Scientist: The target is the TY-Chap central domain-containing protein from Intrasporangiaceae, or possibly one domain of it.

Target sequence: MSDPTALPNFTPSTGGPAQGGDDAPAEAPLRDRVNEALTELGVESRIDDDGDVAFAFEDQQLFVRCADDESNVLRVFGQWSLEDPVPADELERLKISNDVNVAFNLVKAAVANDTLLVTSEHILPRGADVRGLLGIAVPLVIQGVQLWHQRATGQVPGMQPGEGEPGADAAAPAPGEGELPR

Starting minibinder: MRELVPIDEGDDGDAELTELDRRHIDVLVRLFVRAVVESDALLDAVERHHESVVRLYRSSGGYDAEHRRMMRGQPVFWKRLAERLYEVKERAAR

In silico complex, binder last:
Amino acid sequence: MSDPTALPNFTPSTGGPAQGGDDAPAEAPLRDRVNEALTELGVESRIDDDGDVAFAFEDQQLFVRCADDESNVLRVFGQWSLEDPVPADELERLKISNDVNVAFNLVKAAVANDTLLVTSEHILPRGADVRGLLGIAVPLVIQGVQLWHQRATGQVPGMQPGEGEPGADAAAPAPGEGELPR
Amino acid sequence: MRELVPIDEGDDGDAELTELDRRHIDVLVRLFVRAVVESDALLDAVERHHESVVRLYRSSGGYDAEHRRMMRGQPVFWKRLAERLYEVKERAAR
């Protein structure tokens, strides 16, 4: 684990003593804990107009949406506009999204309105290791969009619009073993 | 603990987990220690999800080899998470 950053930040009122048998009696708002965790990971962030924590990682604009008052869901996500040379065909886009969804745990790729969403969502119990989760979910989202782009264009990841052929190959071959549970 | 369904012949499973996967499982175990000790519901759910993922993987013969290799990581991940959560539950019962 990296040493926490000493950067000036709002000091959340964590209220927690040293681990004296449980987590802090009152946790700081999830958004503040996310900001602190990103700072500890060396990532600068800001709160955007939607209330999301916005940051950049590996040249991609990413966001954390915090649902403190509802379901305790932490969502790390990014959105991309789908343009040439990405296939325009809806079925092909859905097949590529399915490829991502079956290849990764706790990552969802979805397409709508010429937009790709890749998200990793976790429900947080009290005292959750937000830094640990961000250190996992952020790279997962990046890997998800890298695979999506690779399948869509046949090129190395990086969201580079390539000169490659549209309508990538790799259509699903003949069905495999189809036996389902009893 | 529910008996976990085998993925396929060959690997013991650890070779399919990336370093990121192993860290992810560690984080999830820490998140769920209290819940898994307090009831069987979470461990049961993880075990059932693992079974579903194994069946999906076994049904994926139509994918190319590279994609199938990536997909194989899913059942391995859930199996290892279930095993780790079971160990937490056993330790708490001592």

Colleague: Every structure and every effect on binding here is a computed prediction, not a measurement.

Scientist: What happens with H24F/F77N in the binder?

Colleague: H24, in helix 1, touches the target's L106 and I136 and hydrogen-bonds to its H122. F77, in helix 3, rests against target N105. The modelled interface deteriorates, and the binder cannot be placed reliably. Phenylalanine cannot make that hydrogen bond and asparagine offers less surface, so either could be responsible. We keep the starting design.

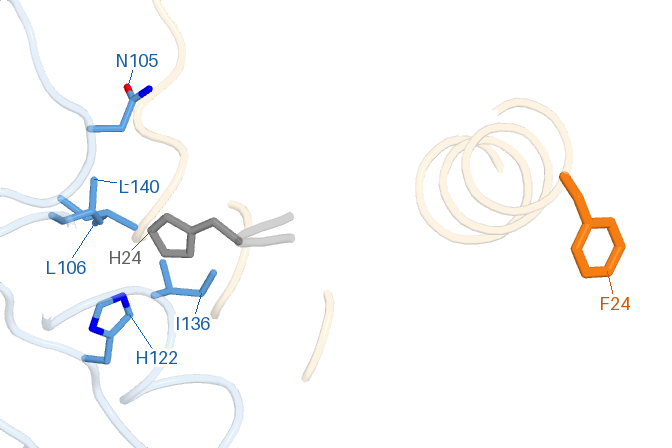
H24F overlaid on the earlier pose near target L106, H122 and I136, with the old side chain gray, the new one orange and target residues blue. Here and below, any dashes link polar atoms that lie close in one sampled model; some don't hold up in repeat predictions, and the text doesn't count them.

Scientist: And R23L/H67K?

Colleague: R23, in helix 1, lies against target I136 and hydrogen-bonds to the G135 backbone. H67, in helix 3, bonds to the backbone of target D99. Again the modelled interface deteriorates, leaving no trustworthy pose. Losing either hydrogen bond might explain it, and the pair is dropped.

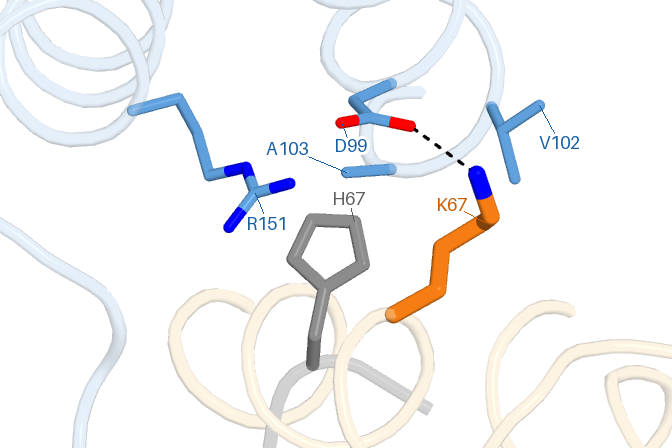
H67K beside target D99, V102, A103 and R151.

Scientist: What about R23Y/M70W?

Colleague: Besides replacing the same arginine, this changes M70 in helix 3, which touches target A103, F104 and L147. The modelled interface deteriorates and the placement is uncertain, so the starting design stands. Tryptophan may be too bulky, though the loss of R23 is shared with the previous step.

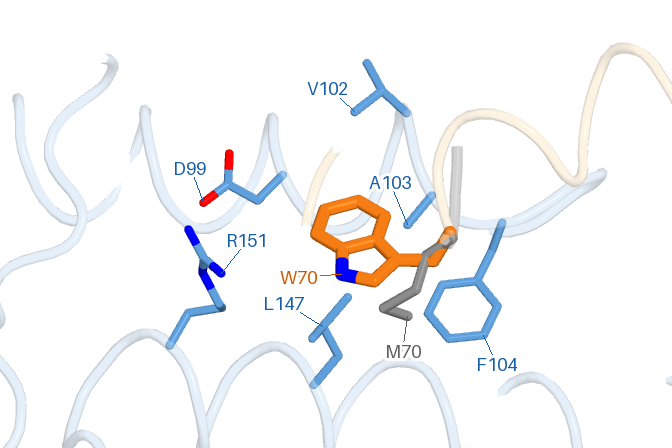
M70W overlaid on the earlier pose near target A103, F104 and L147.

Scientist: Suppose M70 changes another way, in F32Y/M70E.

Colleague: F32, in helix 1, has no steady target contact, while M70 has the nonpolar neighbours just described. The modelled interface improves, making this the best design so far. In a shifted pose, Y32 hydrogen-bonds to the target's I123 backbone and touches P125. E70 keeps A103 and forms a salt bridge with target R151, as does binder E66 in place of D64. Both new polar groups find partners, so either may help.

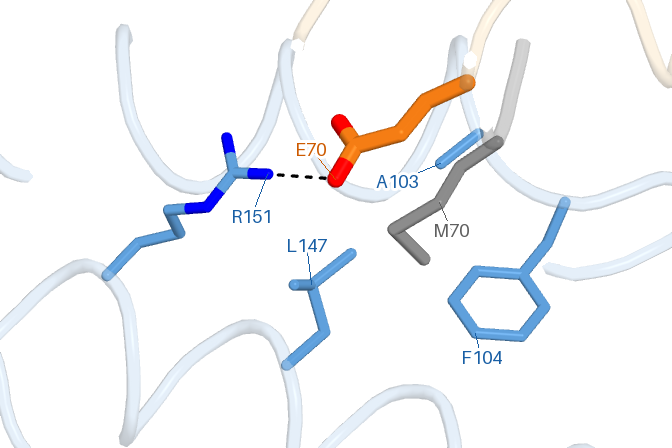
M70E with target A103, F104, L147 and R151.

Scientist: From there, what does L31A/E70N/P75A do?

Colleague: L31, in helix 1, touches target L124, A128 and L133. E70 holds its salt bridge, and P75, in helix 3, has no steady contact. The modelled interface improves greatly, and all three mutations are carried forward.

The pose moves, and A31 makes a backbone-to-backbone hydrogen bond with target D129 while touching L133. N70 lies against target V102 and A103, and binder D21 gains a bond to N105. A smaller residue 31 may let the backbones approach. A75 still makes no contact, but removing proline could steady its helix. The credit cannot be divided.

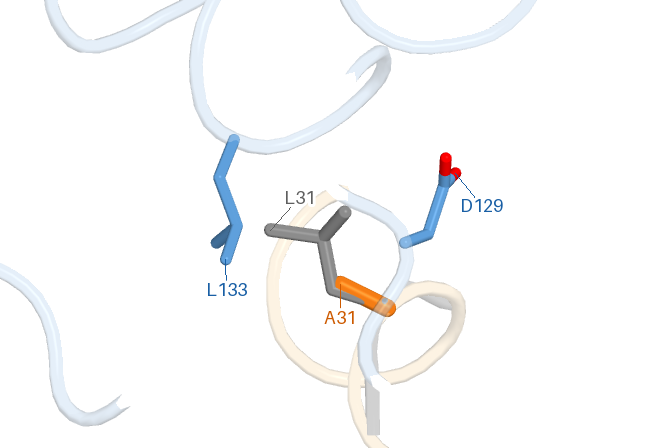
L31A near target D129 and L133, with the old binder overlaid on the new pose.

Scientist: How does A31W/M71W compare?

Colleague: A31 sits against that D129 loop, and M71, in helix 3, only grazes target V102. The modelled interface deteriorates sharply, with no dependable pose, so neither is kept. Tryptophan probably cannot fit where the backbones meet, although W71 may contribute.

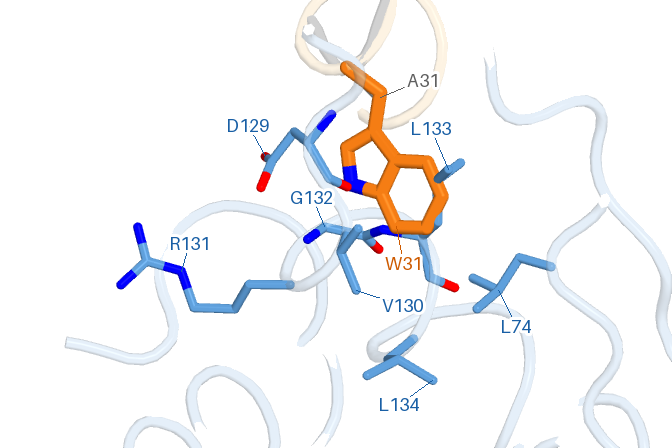
A31W overlaid on the earlier pose beside target D129, G132 and L133.

Scientist: What about L20Q alone?

Colleague: L20, in helix 1, now just brushes target Q143. With glutamine the modelled interface improves, giving a new best design so far. The pose shifts and Q20 hydrogen-bonds to Q143. A polar residue plausibly suits this spot better than a leucine with little to bury against.

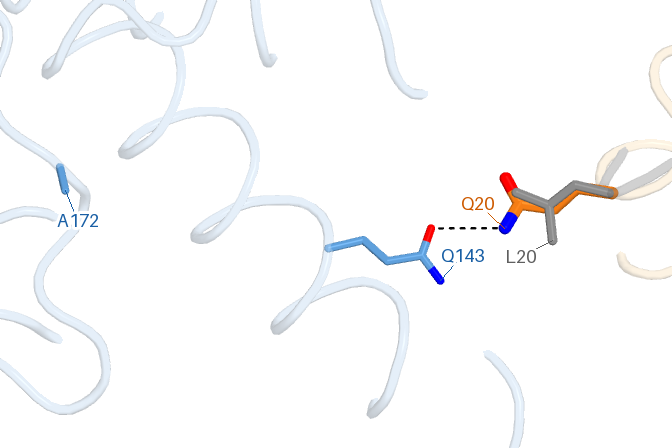
L20Q with target Q143 and A172.

Scientist: And Y32F, restoring the original residue?

Colleague: Y32 bonds to the target's I123 backbone and nestles among I123, P125, A128 and L133. The modelled interface deteriorates severely, and the binder has no reliable placement. Only a hydroxyl has been removed, which suggests that its hydrogen bond anchors this pose. Tyrosine stays.

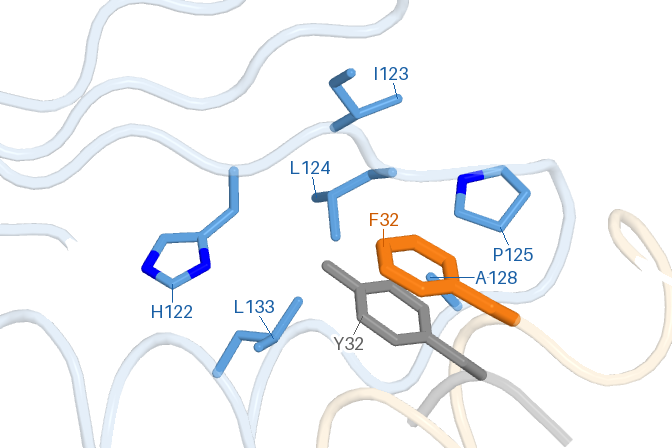
Y32F among target I123, P125, A128 and L133.

Scientist: What comes of L28W/R34L?

Colleague: Both are in helix 1, where L28 contacts target I136 and R34 skims G127. There is a large deterioration in the modelled interface, with no credible pose, and both are discarded. Tryptophan may crowd I136, but the loss of arginine's charge could also matter.

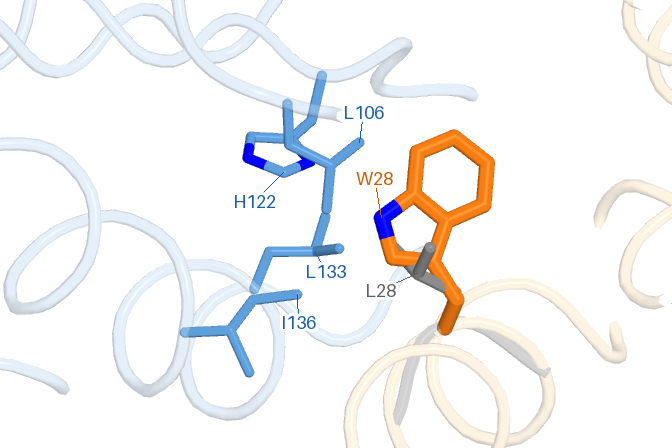
L28W overlaid on the earlier pose near target L106, L133 and I136.

Scientist: And V27N/W78Q?

Colleague: V27, in helix 1, meets target G132 and I136, and W78, in helix 3, covers L106. The modelled interface deteriorates markedly and the pose becomes uncertain, so we leave these too. Both put polar amides against nonpolar surface, which probably costs hydrophobic contact.

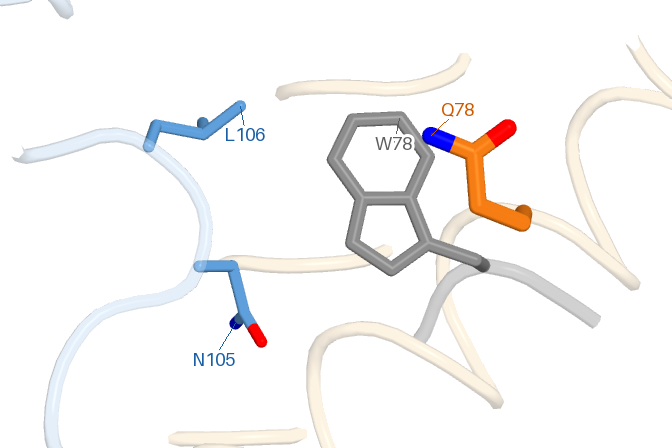
W78Q overlaid on the earlier pose beside target N105 and L106.

Scientist: What does V5L/D12I do?

Colleague: V5 and D12 lie in the binder's N-terminal loop, without steady target contacts. The modelled interface is essentially unchanged. The replacements find no partners either, which likely explains it, and they are not adopted.

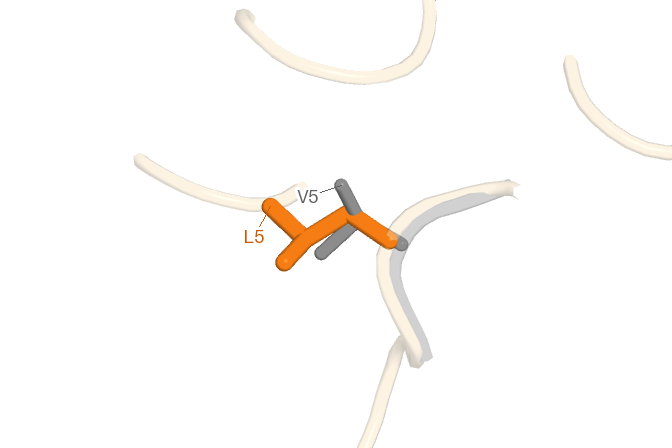
V5L with the old binder overlaid on the new pose and no target residue close enough to draw.

Scientist: How about V27A/L42V?

Colleague: V27 still meets target G132 and I136, and L42, in helix 2, touches I123. This time the modelled interface improves, and the variant becomes the best design so far. A27 keeps I136, while V42 reaches both I123 and P125. As the pose adjusts, binder H24 and L28 gain target L106, although Y32 loses P125. Smaller nonpolar side chains may let the helices settle better, but neither mutation is tested alone.

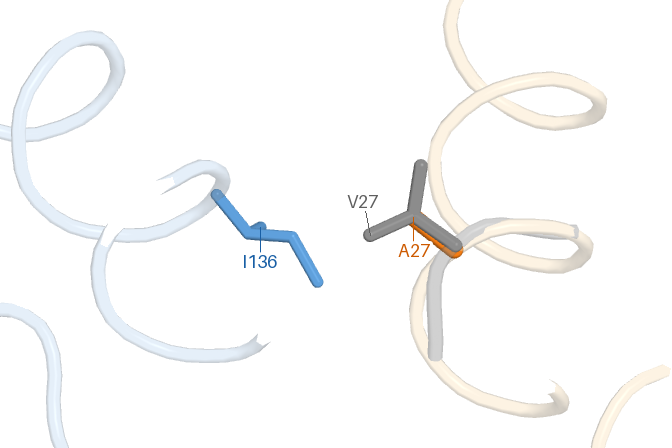
V27A beside target I136, with the old binder overlaid on the new pose.

Scientist: What follows from S39M?

Colleague: S39, in the loop between helices 1 and 2, has no steady target contact. The modelled interface deteriorates, so serine stays. M39 finds no partner, but the pose shifts: binder V42 loses target I123 and A41 loses P125, while Y32, A35 and E38 gain P125. The effect seems indirect, and those exchanges don't clearly explain it.

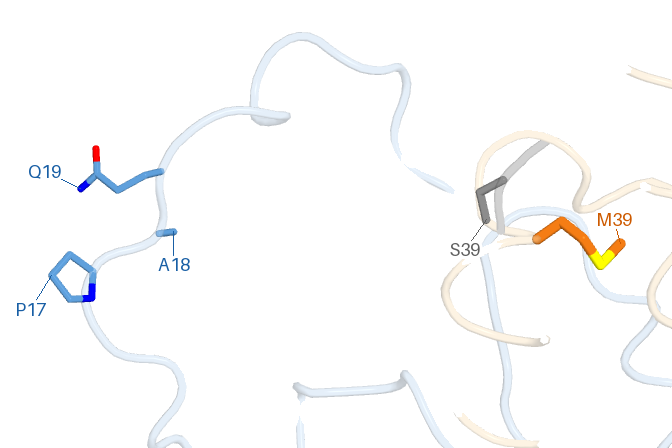
S39M with target P17, A18 and Q19.

Scientist: And Q20T/E51I?

Colleague: Q20 has its bond to target Q143, while E51, in helix 2, has no steady contact. The modelled interface holds about level, and the pair is not taken up. Neither new residue engages the target, so the Q143 bond looks dispensable.

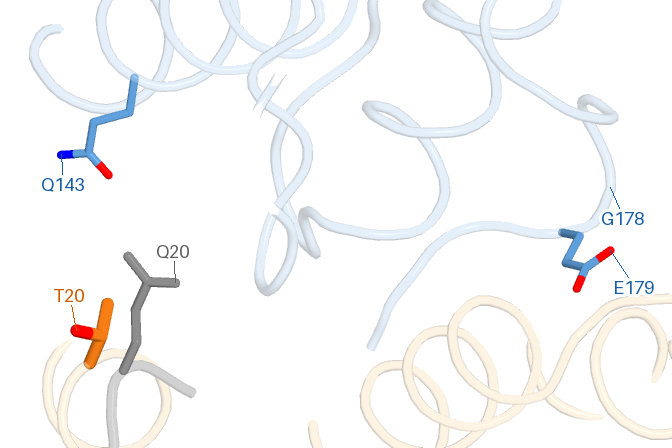
Q20T near target Q143, G178 and E179.

Scientist: What about Q20N/Y63T?

Colleague: That replaces Q20 again, along with Y63, a loop residue in faint contact with target N98. The modelled interface shows no real change, and we keep the best design so far. Both contacts disappear. Since threonine and asparagine are both tolerated at 20, the earlier gain may owe more to replacing leucine with something polar than to one hydrogen bond.

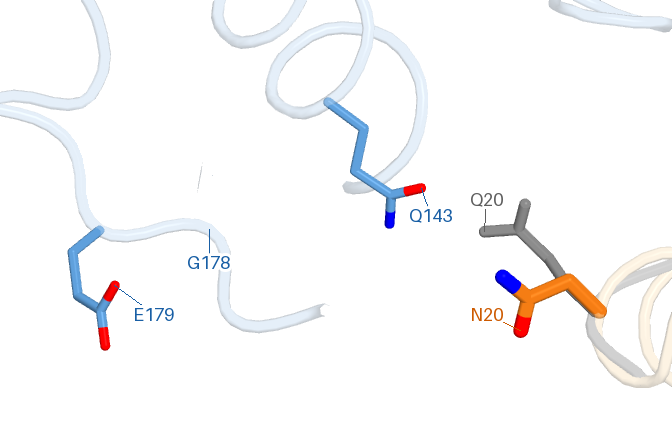
Q20N near target Q143, G178 and E179.

Scientist: What happens with A41Y/N70D?

Colleague: A41, in helix 2, touches target P125, and N70 lies against V102 and A103. The modelled interface stays much the same, so neither is carried forward. Y41 adds a contact with target I123, but binder A45 loses its own, perhaps an even trade. D70 keeps the same neighbours, suggesting that charge matters little there.

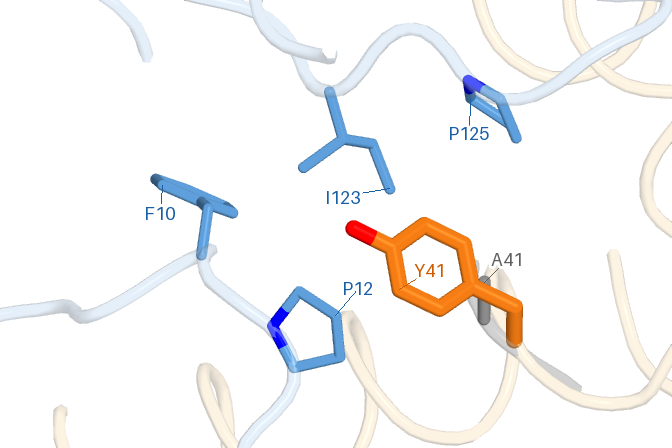
A41Y with target F10, P12, I123 and P125.

Scientist: And Y32V/E38A?

Colleague: Y32 bonds to the target's I123 backbone and touches A128 and L133. E38, at the end of helix 1, rests against target R126. The modelled interface deteriorates steeply, no pose is dependable, and the pair is rejected. Valine lacks both ring and hydroxyl, which could be enough given Y32F, though E38A may add to the loss.

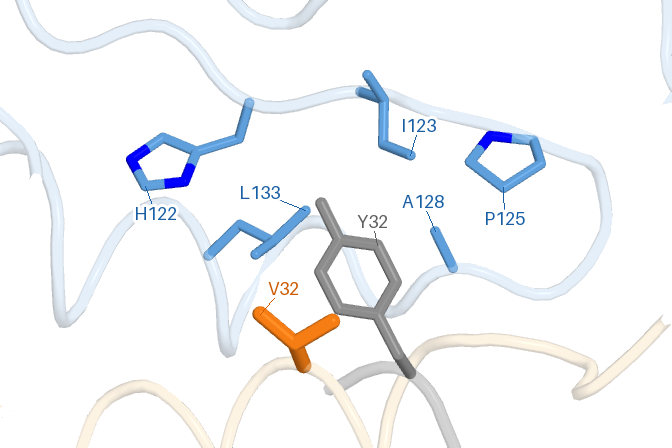
Y32V overlaid on the earlier pose near target I123, P125, A128 and L133.

Scientist: Which design is best overall?

Colleague: The one from the V27A/L42V step, which carries L20Q/V27A/L31A/F32Y/L42V/M70N/P75A relative to the start. Its modelled interface is greatly improved and confidently predicted.

Final sequence: MRELVPIDEGDDGDAELTEQDRRHIDALVRAYVRAVVESDAVLDAVERHHESVVRLYRSSGGYDAEHRRNMRGQAVFWKRLAERLYEVKERAAR

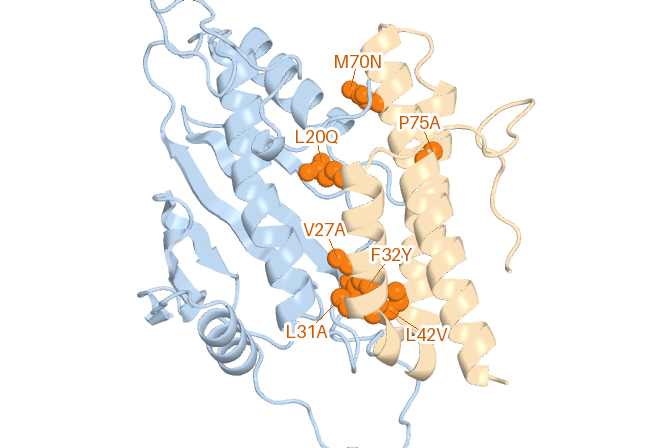
The final complex, with the target pale blue, the binder pale orange and side chains that differ from the start as orange spheres.

Scientist: So what does this target want from a binder?

Colleague: The predictions most clearly favor tyrosine at binder position 32, with its hydroxyl reaching the target's I123 backbone. They also favor alanine at 31, where the backbone meets target D129, and modest nonpolar residues at 27, 28 and 42, against target I136, L106, I123 and P125, though that evidence comes from combined mutations.

The best model covers target L106 with binder H24, F77 and W78. Polar residues supply the other links: D21 to target N105, E66 to R151, H67 to D99, and Q74 to the backbone of N101, V102 and F104. Most are not tested individually. Position 20 appears to suit a polar residue, and 70 takes asparagine or aspartate.

The predictions argue against removing the Y32 hydroxyl or putting methionine at 39. More tentatively, they disfavor tryptophan at the close contacts 28 and 31, and polar replacements at 27 and 78.